# Nanobody substitutions against a gamma-glutamylcyclotransferase

The nanobody studied here covers a patch of gamma-glutamylcyclotransferase from Rhodobacterales that is built largely of loops, with pieces of helix and strand. Aromatic rings and prolines offer nonpolar surfaces for packing, while exposed backbone offers partners for hydrogen bonds.

Target sequence: MPGLTGIDLVFVYGTLRPAVAHAAAARHLLREAQVLGPATVAGRLYLLSWYPGLVAARAAGDQVRGDLLALPAGSSLLKALDAYEGYDPAVPAASPFRRECREVTGPQGRVAAWLYAWHGPLEGARRIPSGDFISWEG

Starting nanobody: QVQLAESGGGLVQPGGSLRLSCSASGGLSGIWSVGWYRQAPGKQRELVASIRLPGLPGTNYADSVKGRFTISRDNVEKRVYLEMNNLKPEDTAVYYCNALYGSKFYWGQGTQVTVSS

Predicted complex (target, then binder):
Amino acid sequence: MPGLTGIDLVFVYGTLRPAVAHAAAARHLLREAQVLGPATVAGRLYLLSWYPGLVAARAAGDQVRGDLLALPAGSSLLKALDAYEGYDPAVPAASPFRRECREVTGPQGRVAAWLYAWHGPLEGARRIPSGDFISWEG
Amino acid sequence: QVQLAESGGGLVQPGGSLRLSCSASGGLSGIWSVGWYRQAPGKQRELVASIRLPGLPGTNYADSVKGRFTISRDNVEKRVYLEMNNLKPEDTAVYYCNALYGSKFYWGQGTQVTVSS
Repeated sequence: MPGLTGIDLVFVYGTLRPAVAHAAAARHLLREAQVLGPATVAGRLYLLSWYPGLVAARAAGDQVRGDLLALPAGSSLLKALDAYEGYDPAVPAASPFRRECREVTGPQGRVAAWLYAWHGPLEGARRIPSGDFISWEG
Repeated sequence: QVQLAESGGGLVQPGGSLRLSCSASGGLSGIWSVGWYRQAPGKQRELVASIRLPGLPGTNYADSVKGRFTISRDNVEKRVYLEMNNLKPEDTAVYYCNALYGSKFYWGQGTQVTVSS
């Protein structure tokens, strides 16, 4: 259970990806961050509703596609991202999305980044086999 | 340990309206989402509507109820409602609310809705 400090990168794979961030709250958050480019992480992607959730990989080659964002030094953007995802760091067990630090393959190689992993139920959820929310078609 | 109670079911004529209410022990604090499901005799339980409570707000509806049903929250009464308008005989079912807290769904015991002349 790492208590990682100083990490200034966030991996986004759903409604915060720049290509699909249409909600005003999402666009505001993206204006505060620097988009570094496309990235991948080991895992599987499920469609939970209008938003996806990332869960652990089950097989070699399972990956999820997203984008890396850099957080400005000294900003409160990570707290704002927690609020957007509905994650309460004071009571993590109550939150189905939980902030974790994972190794992500970004534009300049492997880096540590924050992401929000799904710990809620998967009953009835459809897997997105490509791992790519942007190109997902129903 | 979330306990849910539904109310507001009953008998109504086609074209009528009902409002279902869902309450949780201890209020809505910590609940991620509330959903309304229904099950008609001999059929599988199906999602009717859901509302995400924390973070970016949002709702989701089954196609069969879009435009007729509205899910909403009341922060003063600490309840989630399902407003059902223009009711049809095929809406007849037991309606359940559920709540997502942490990693689990918690279910109420259900309330009967019957649409019949």

All structures and binding outcomes described here are computed predictions, not experimental measurements. Residues are numbered sequentially along each chain, without an antibody numbering scheme. Every substitution is in the binder, and each variant is built on and compared with the working design, the best one so far.

## Variant 1

Problem. Binder G102, in CDR3, forms a backbone-to-backbone hydrogen bond with target A94. What does G102R do?

Solution. The variant ranks worse, so the starting nanobody remains the working design. No reliable bound structure emerges. Arginine is larger than glycine and allows less backbone freedom, which may be awkward in this particular background, but there are no contacts to confirm that.

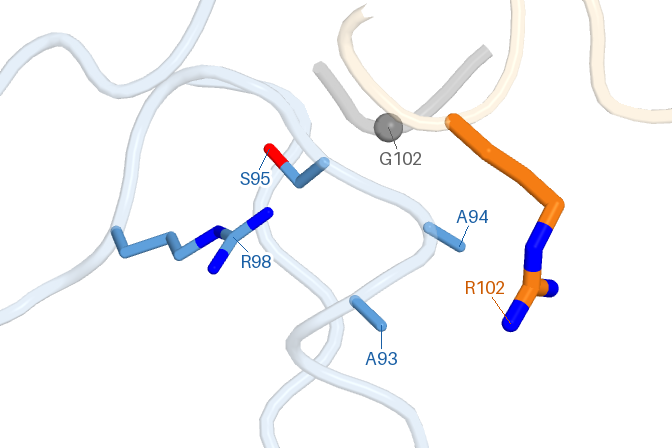
G102R near target A93, A94, S95 and R98; in the close-ups, the old side chain is gray, the new one orange and the target's residues blue. Here and below, any dashes link polar atoms that lie close in one sampled model; some don't hold up in repeat predictions, and the text doesn't count them.

## Variant 2

Problem. In CDR2, binder L56 packs against target Y84 and shares a backbone hydrogen bond with it, while G58 grazes target W50. In CDR3, L100 rests on target P96, W118 and P121. How does L56G+G58F+L100A fare?

Solution. It scores far below the working design and is dropped, with its placement on the target uncertain. Trimming both leucines plausibly removes useful nonpolar packing, although the added phenylalanine could also be responsible.

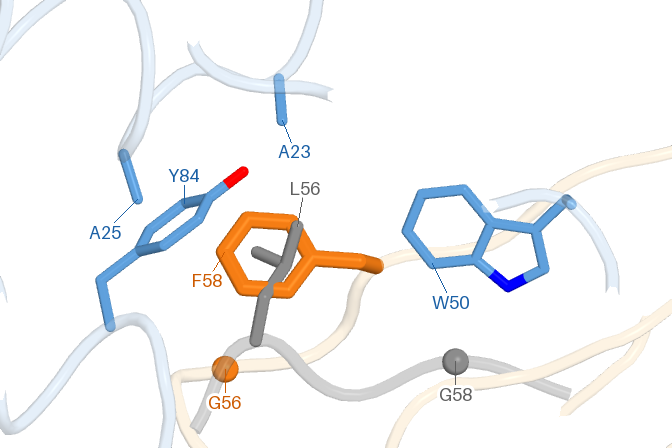
L56G and G58F with target A23, A25, W50 and Y84.

## Variant 3

Problem. Binder S50, in CDR2, has no consistent contact with the target. Does S50D make a difference?

Solution. This variant ranks better and becomes the working design. D50 forms a hydrogen bond with target S49. Aspartate reaches farther than serine and its carboxylate is a good acceptor, which probably lets it bridge the gap to this target loop.

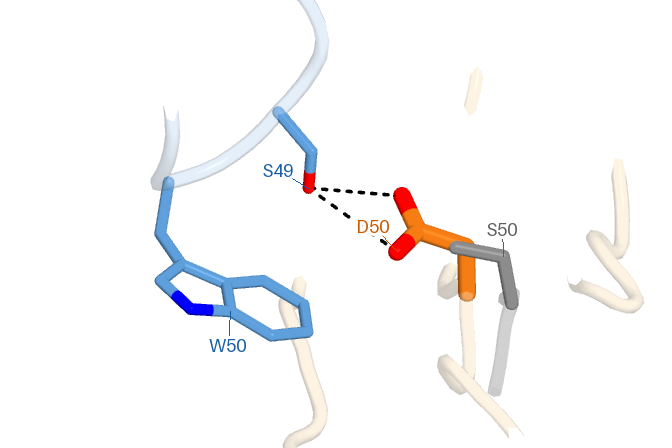
S50D beside target S49 and W50.

## Variant 4

Problem. Binder P54 lightly touches target G86, and its CDR2 neighbor G55 skims target A83, Y84 and G86. Binder L100 lies against target P96, W118 and P121. What follows from P54V+G55T+L100R?

Solution. The predicted loss is large, and the working design stays. The complex cannot be modelled with confidence. A charged arginine would seem ill suited to a patch of proline and tryptophan rings, but replacing proline and glycine could also reshape CDR2.

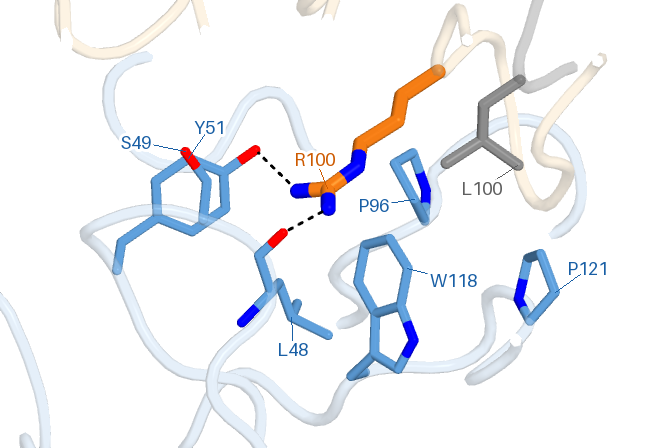
L100R among target Y51, P96, W118 and P121.

## Variant 5

Problem. With D50 in place, binder G102 only brushes target A93, A94 and P96. How does G102R fare in this background?

Solution. It ranks about the same and is not adopted. R102 makes only glancing contact with target A93. Here the glycine has no backbone hydrogen bond to lose, which may be part of why the result differs from variant 1.

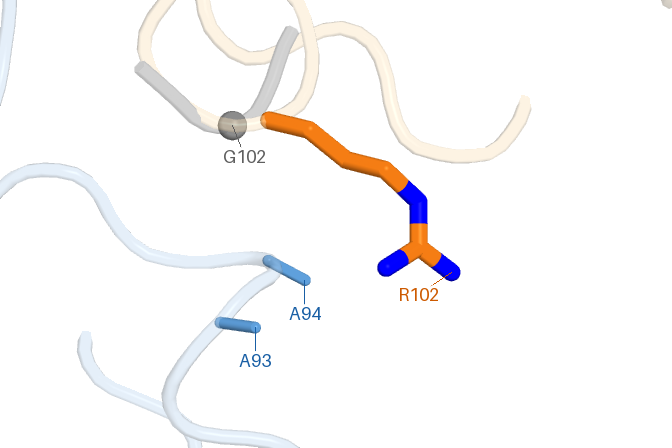
G102R next to target A93 and A94.

## Variant 6

Problem. Binder R52, in CDR2, lies against target W50 and Y51 and hydrogen-bonds to the backbone of target Y84 and E85. Binder L56 packs and bonds with Y84, and P57 grazes target W50. What is the effect of R52F+L56E+P57I?

Solution. This is a far poorer predicted binder, with no dependable bound structure, and it is discarded. Phenylalanine cannot supply arginine's side-chain hydrogen bonds, glutamate brings charge to a packing position, and losing proline loosens the loop. Any of these could contribute.

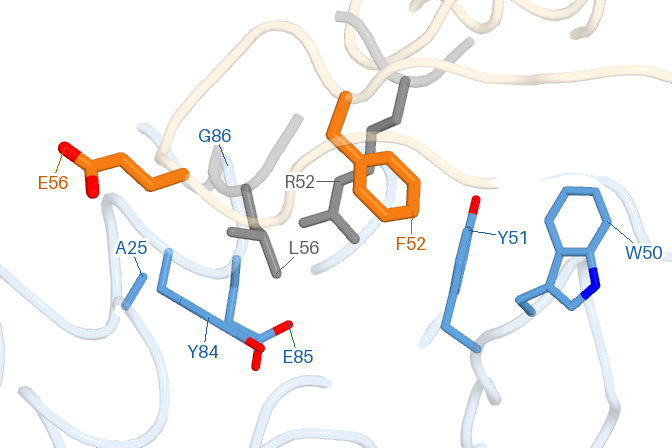
R52F and L56E with target W50, Y51, Y84 and E85.

## Variant 7

Problem. Binder L56 meets target Y84 through both packing and a backbone hydrogen bond. What happens when L56V shortens the side chain?

Solution. The variant scores about level with the working design, which keeps leucine. V56 packs against target W50 and Y84 and retains the backbone bond. A smaller nonpolar side chain appears sufficient here.

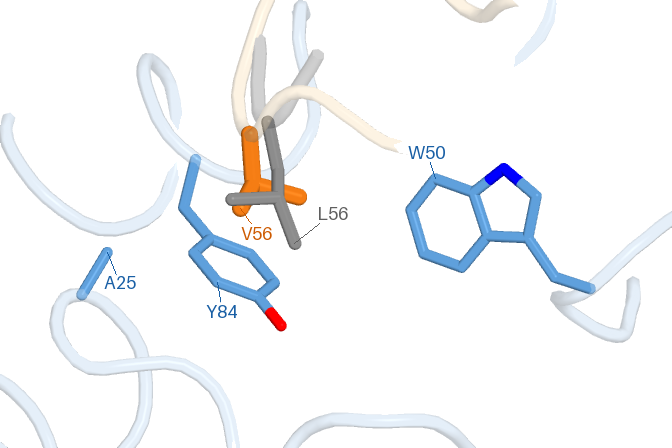
L56V near target A25, W50 and Y84.

## Variant 8

Problem. L56F puts an aromatic ring in place of the same leucine beside target Y84. How does it compare?

Solution. The ranking is essentially unchanged, and L56 stays. F56 keeps the packing and backbone bond with Y84 and also reaches target A23 and A25. The added contacts bring no clear predicted gain, suggesting that the hold on Y84 matters more than side-chain size.

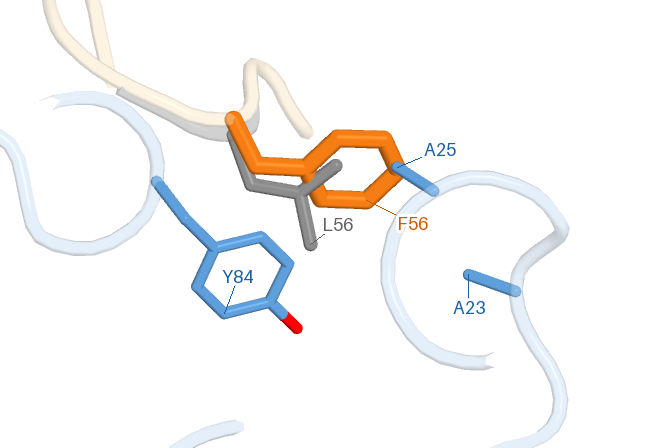
L56F with target A23, A25 and Y84.

## Variant 9

Problem. Binder D50 hydrogen-bonds to target S49. What comes of D50T, which offers a hydroxyl in place of the carboxylate?

Solution. It ranks far worse, so D50 is retained. T50 only grazes S49, and the hydrogen bond is gone. Like the original serine, threonine probably lacks the reach to make it.

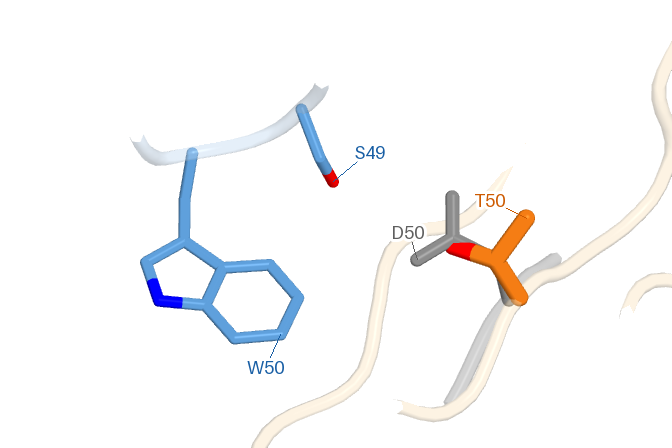
D50T beside target S49 and W50.

## Variant 10

Problem. Binder W32, in CDR1, hydrogen-bonds to target Y51 and packs against target E85, G86, P96 and F97. How does W32F change the ranking?

Solution. The predicted gain is large, and this becomes the working design. F32 nestles among target Y51, P96, F97 and W118. Elsewhere, binder L56 gains packing with target T15, binder Y101 packs against target A94, and binder G102 regains its backbone bond to A94. The smaller ring gives up a hydrogen bond but seems to fit this aromatic cluster better, perhaps letting the other loops settle.

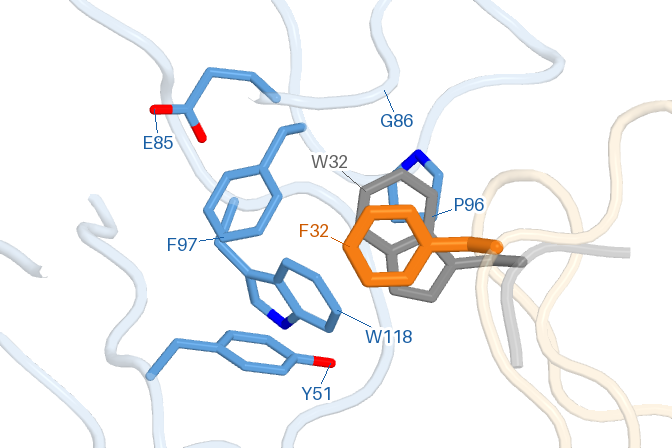
W32F among target Y51, E85, G86, P96, F97 and W118.

## Variant 11

Problem. Binder R52 now packs against target W50 and Y51 and bonds to the backbone of target Y84. What does R52Y do?

Solution. The variant scores far below the working design, and arginine stays. Y52 makes the same kinds of contact with the same residues, so its own contacts do not explain the result. However, binder L56 loses its packing with target T15 and W50 and its backbone bond to Y84. The rigid ring may displace that part of CDR2.

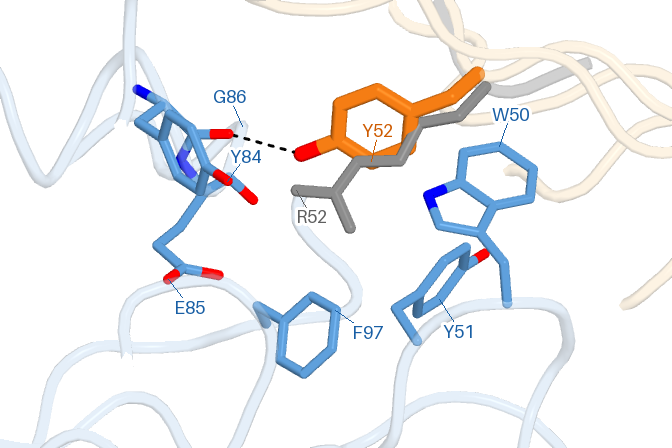
R52Y with target W50, Y51, Y84 and E85.

## Variant 12

Problem. Binder F32 sits in the aromatic cluster, and R52 engages target W50, Y51 and Y84. In CDR3, S103 hydrogen-bonds to target R98 and the backbone of target H119. Where does F32M+R52W+S103F rank?

Solution. It ranks far worse and is set aside, with no trustworthy model of the complex. The substitutions remove a ring at 32, put a bulky one at 52 and eliminate the hydroxyl at 103. Each could be costly, and their effects cannot be separated.

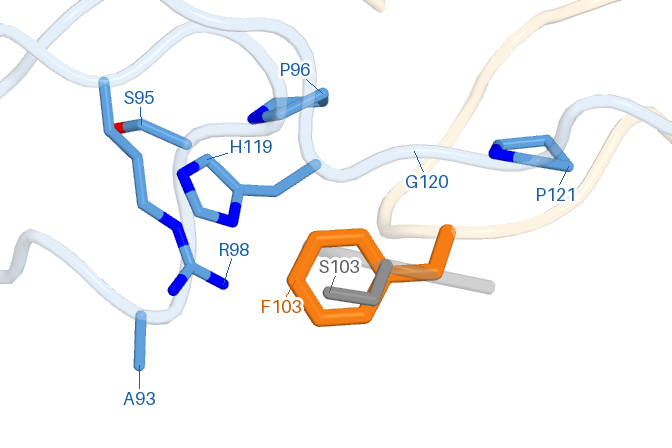
S103F near target P96, R98, H119 and P121.

## Variant 13

Problem. Binder P54 packs against target G86. Binder L56 contacts target T15, W50 and Y84, with a backbone bond to Y84, and binder G102 has a backbone bond to target A94. What results from P54M+L56V+G102R?

Solution. The variant is a better predicted binder, and all three substitutions enter the working design. V56 keeps the W50 and Y84 packing and the backbone bond. M54 merely brushes target G86, A94 and S95, and R102 skims target A93 and A94. Binder R52 loses its bond to Y84, while binder N60 and Y101 lose their packing against W50 and A94, respectively. These contacts do not explain the improvement, and no single substitution can take the credit.

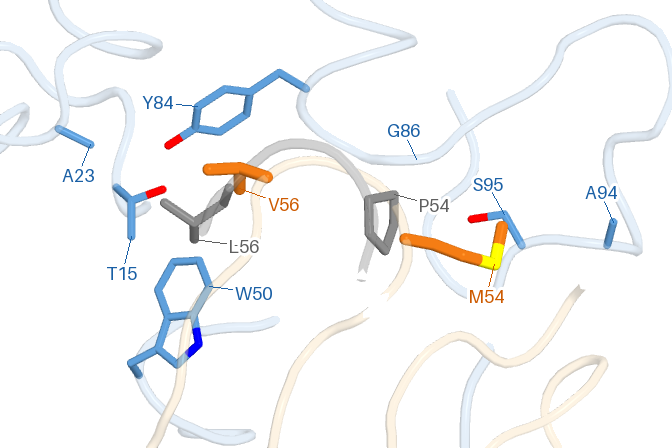
L56V and P54M with target T15, W50, Y84, G86, A94 and S95.

## Variant 14

Problem. Binder M54 lightly touches target G86, A94 and S95. Does the more polar side chain of M54Q matter?

Solution. The two designs rank about equally, so M54 stays. Q54 only grazes G86. With so little contact, this position probably does not distinguish between these similarly sized side chains.

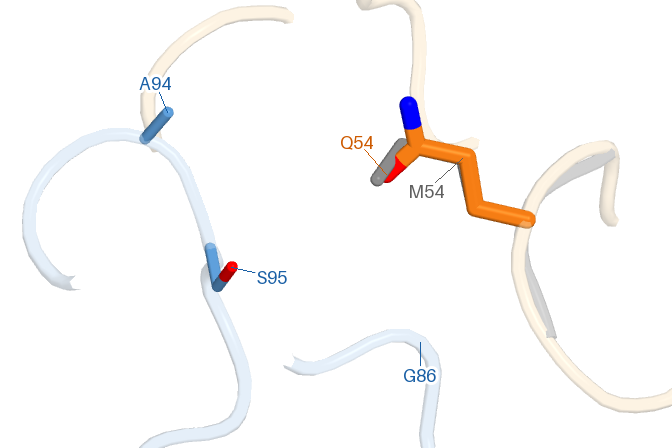
M54Q near target G86, A94 and S95.

## Variant 15

Problem. Binder F32 packs among target Y51, P96, F97 and W118. Binder V56 rests on target W50 and Y84, bonding to the latter's backbone, and binder G58 brushes W50. How does F32L+V56I+G58K perform?

Solution. A large predicted loss leaves the working design unchanged, and the bound arrangement is uncertain. Position 56 has tolerated several nonpolar residues, so the lost ring at 32 or the lysine at 58 seems the likelier cause, though neither is tested alone.

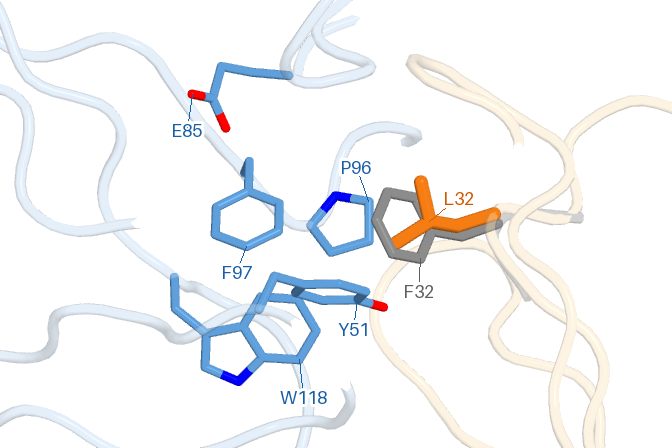
F32L among target Y51, P96, F97 and W118.

## Variant 16

Problem. The ring of binder F32 contacts target Y51, P96, F97 and W118. What is the outcome of F32D?

Solution. It scores far below the working design, and F32 is kept. D32 packs only against P96. A short, charged side chain probably leaves the aromatic cluster unfilled and is costly to remove from water.

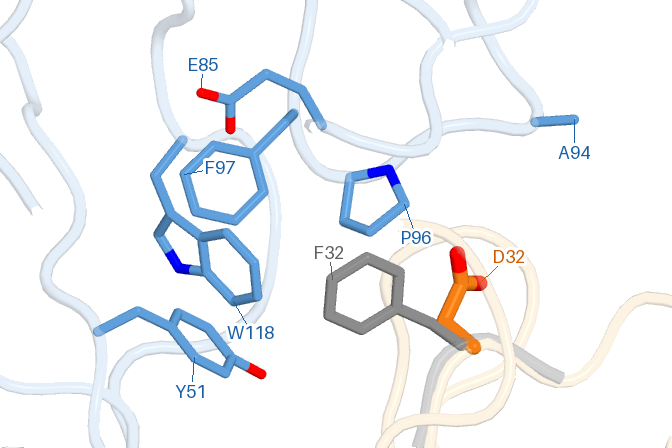
F32D with target Y51, P96, F97 and W118.

## What this target wants from a binder

The best design overall is variant 13, which carries W32F+S50D+P54M+L56V+G102R. It ranks far better than the starting nanobody, and its interface is predicted with confidence.

Final nanobody: QVQLAESGGGLVQPGGSLRLSCSASGGLSGIFSVGWYRQAPGKQRELVADIRLMGVPGTNYADSVKGRFTISRDNVEKRVYLEMNNLKPEDTAVYYCNALYRSKFYWGQGTQVTVSS

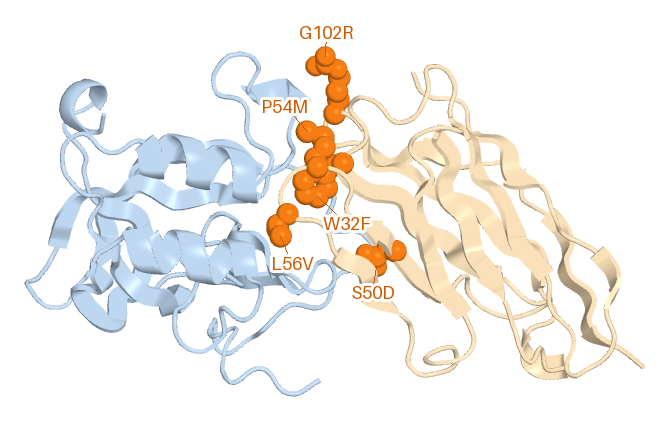
The whole final complex, with the target pale blue, the binder pale orange and the side chains that differ from the start as orange spheres.

The predictions favor phenylalanine at binder position 32, against target Y51, P96, F97 and W118, and aspartate at 50, hydrogen-bonded to target S49. They also favor arginine at 52, which in the final design lies against target W50 and Y51 and bonds to the backbone of target E85. Single substitutions support each of these choices.

At binder position 56, leucine, valine and phenylalanine serve about equally, each packing against target Y84 and keeping the backbone bond. In CDR3, L100 covers target P96, W118 and P121, F105 also meets P121, and S103 hydrogen-bonds to target R98. These contacts suggest nonpolar side chains at 100 and 105 and a small polar one at 103, although none is changed alone. Binder positions 54 and 102 end up making little contact and seem more permissive, depending on the background.

The predictions disfavor tryptophan or aspartate at 32, serine or threonine at 50, and tyrosine at 52. Less certainly, because the evidence comes from combined substitutions, they argue against stripping away or charging the nonpolar side chains at 56 and 100, and against adding bulk at 58 or 103.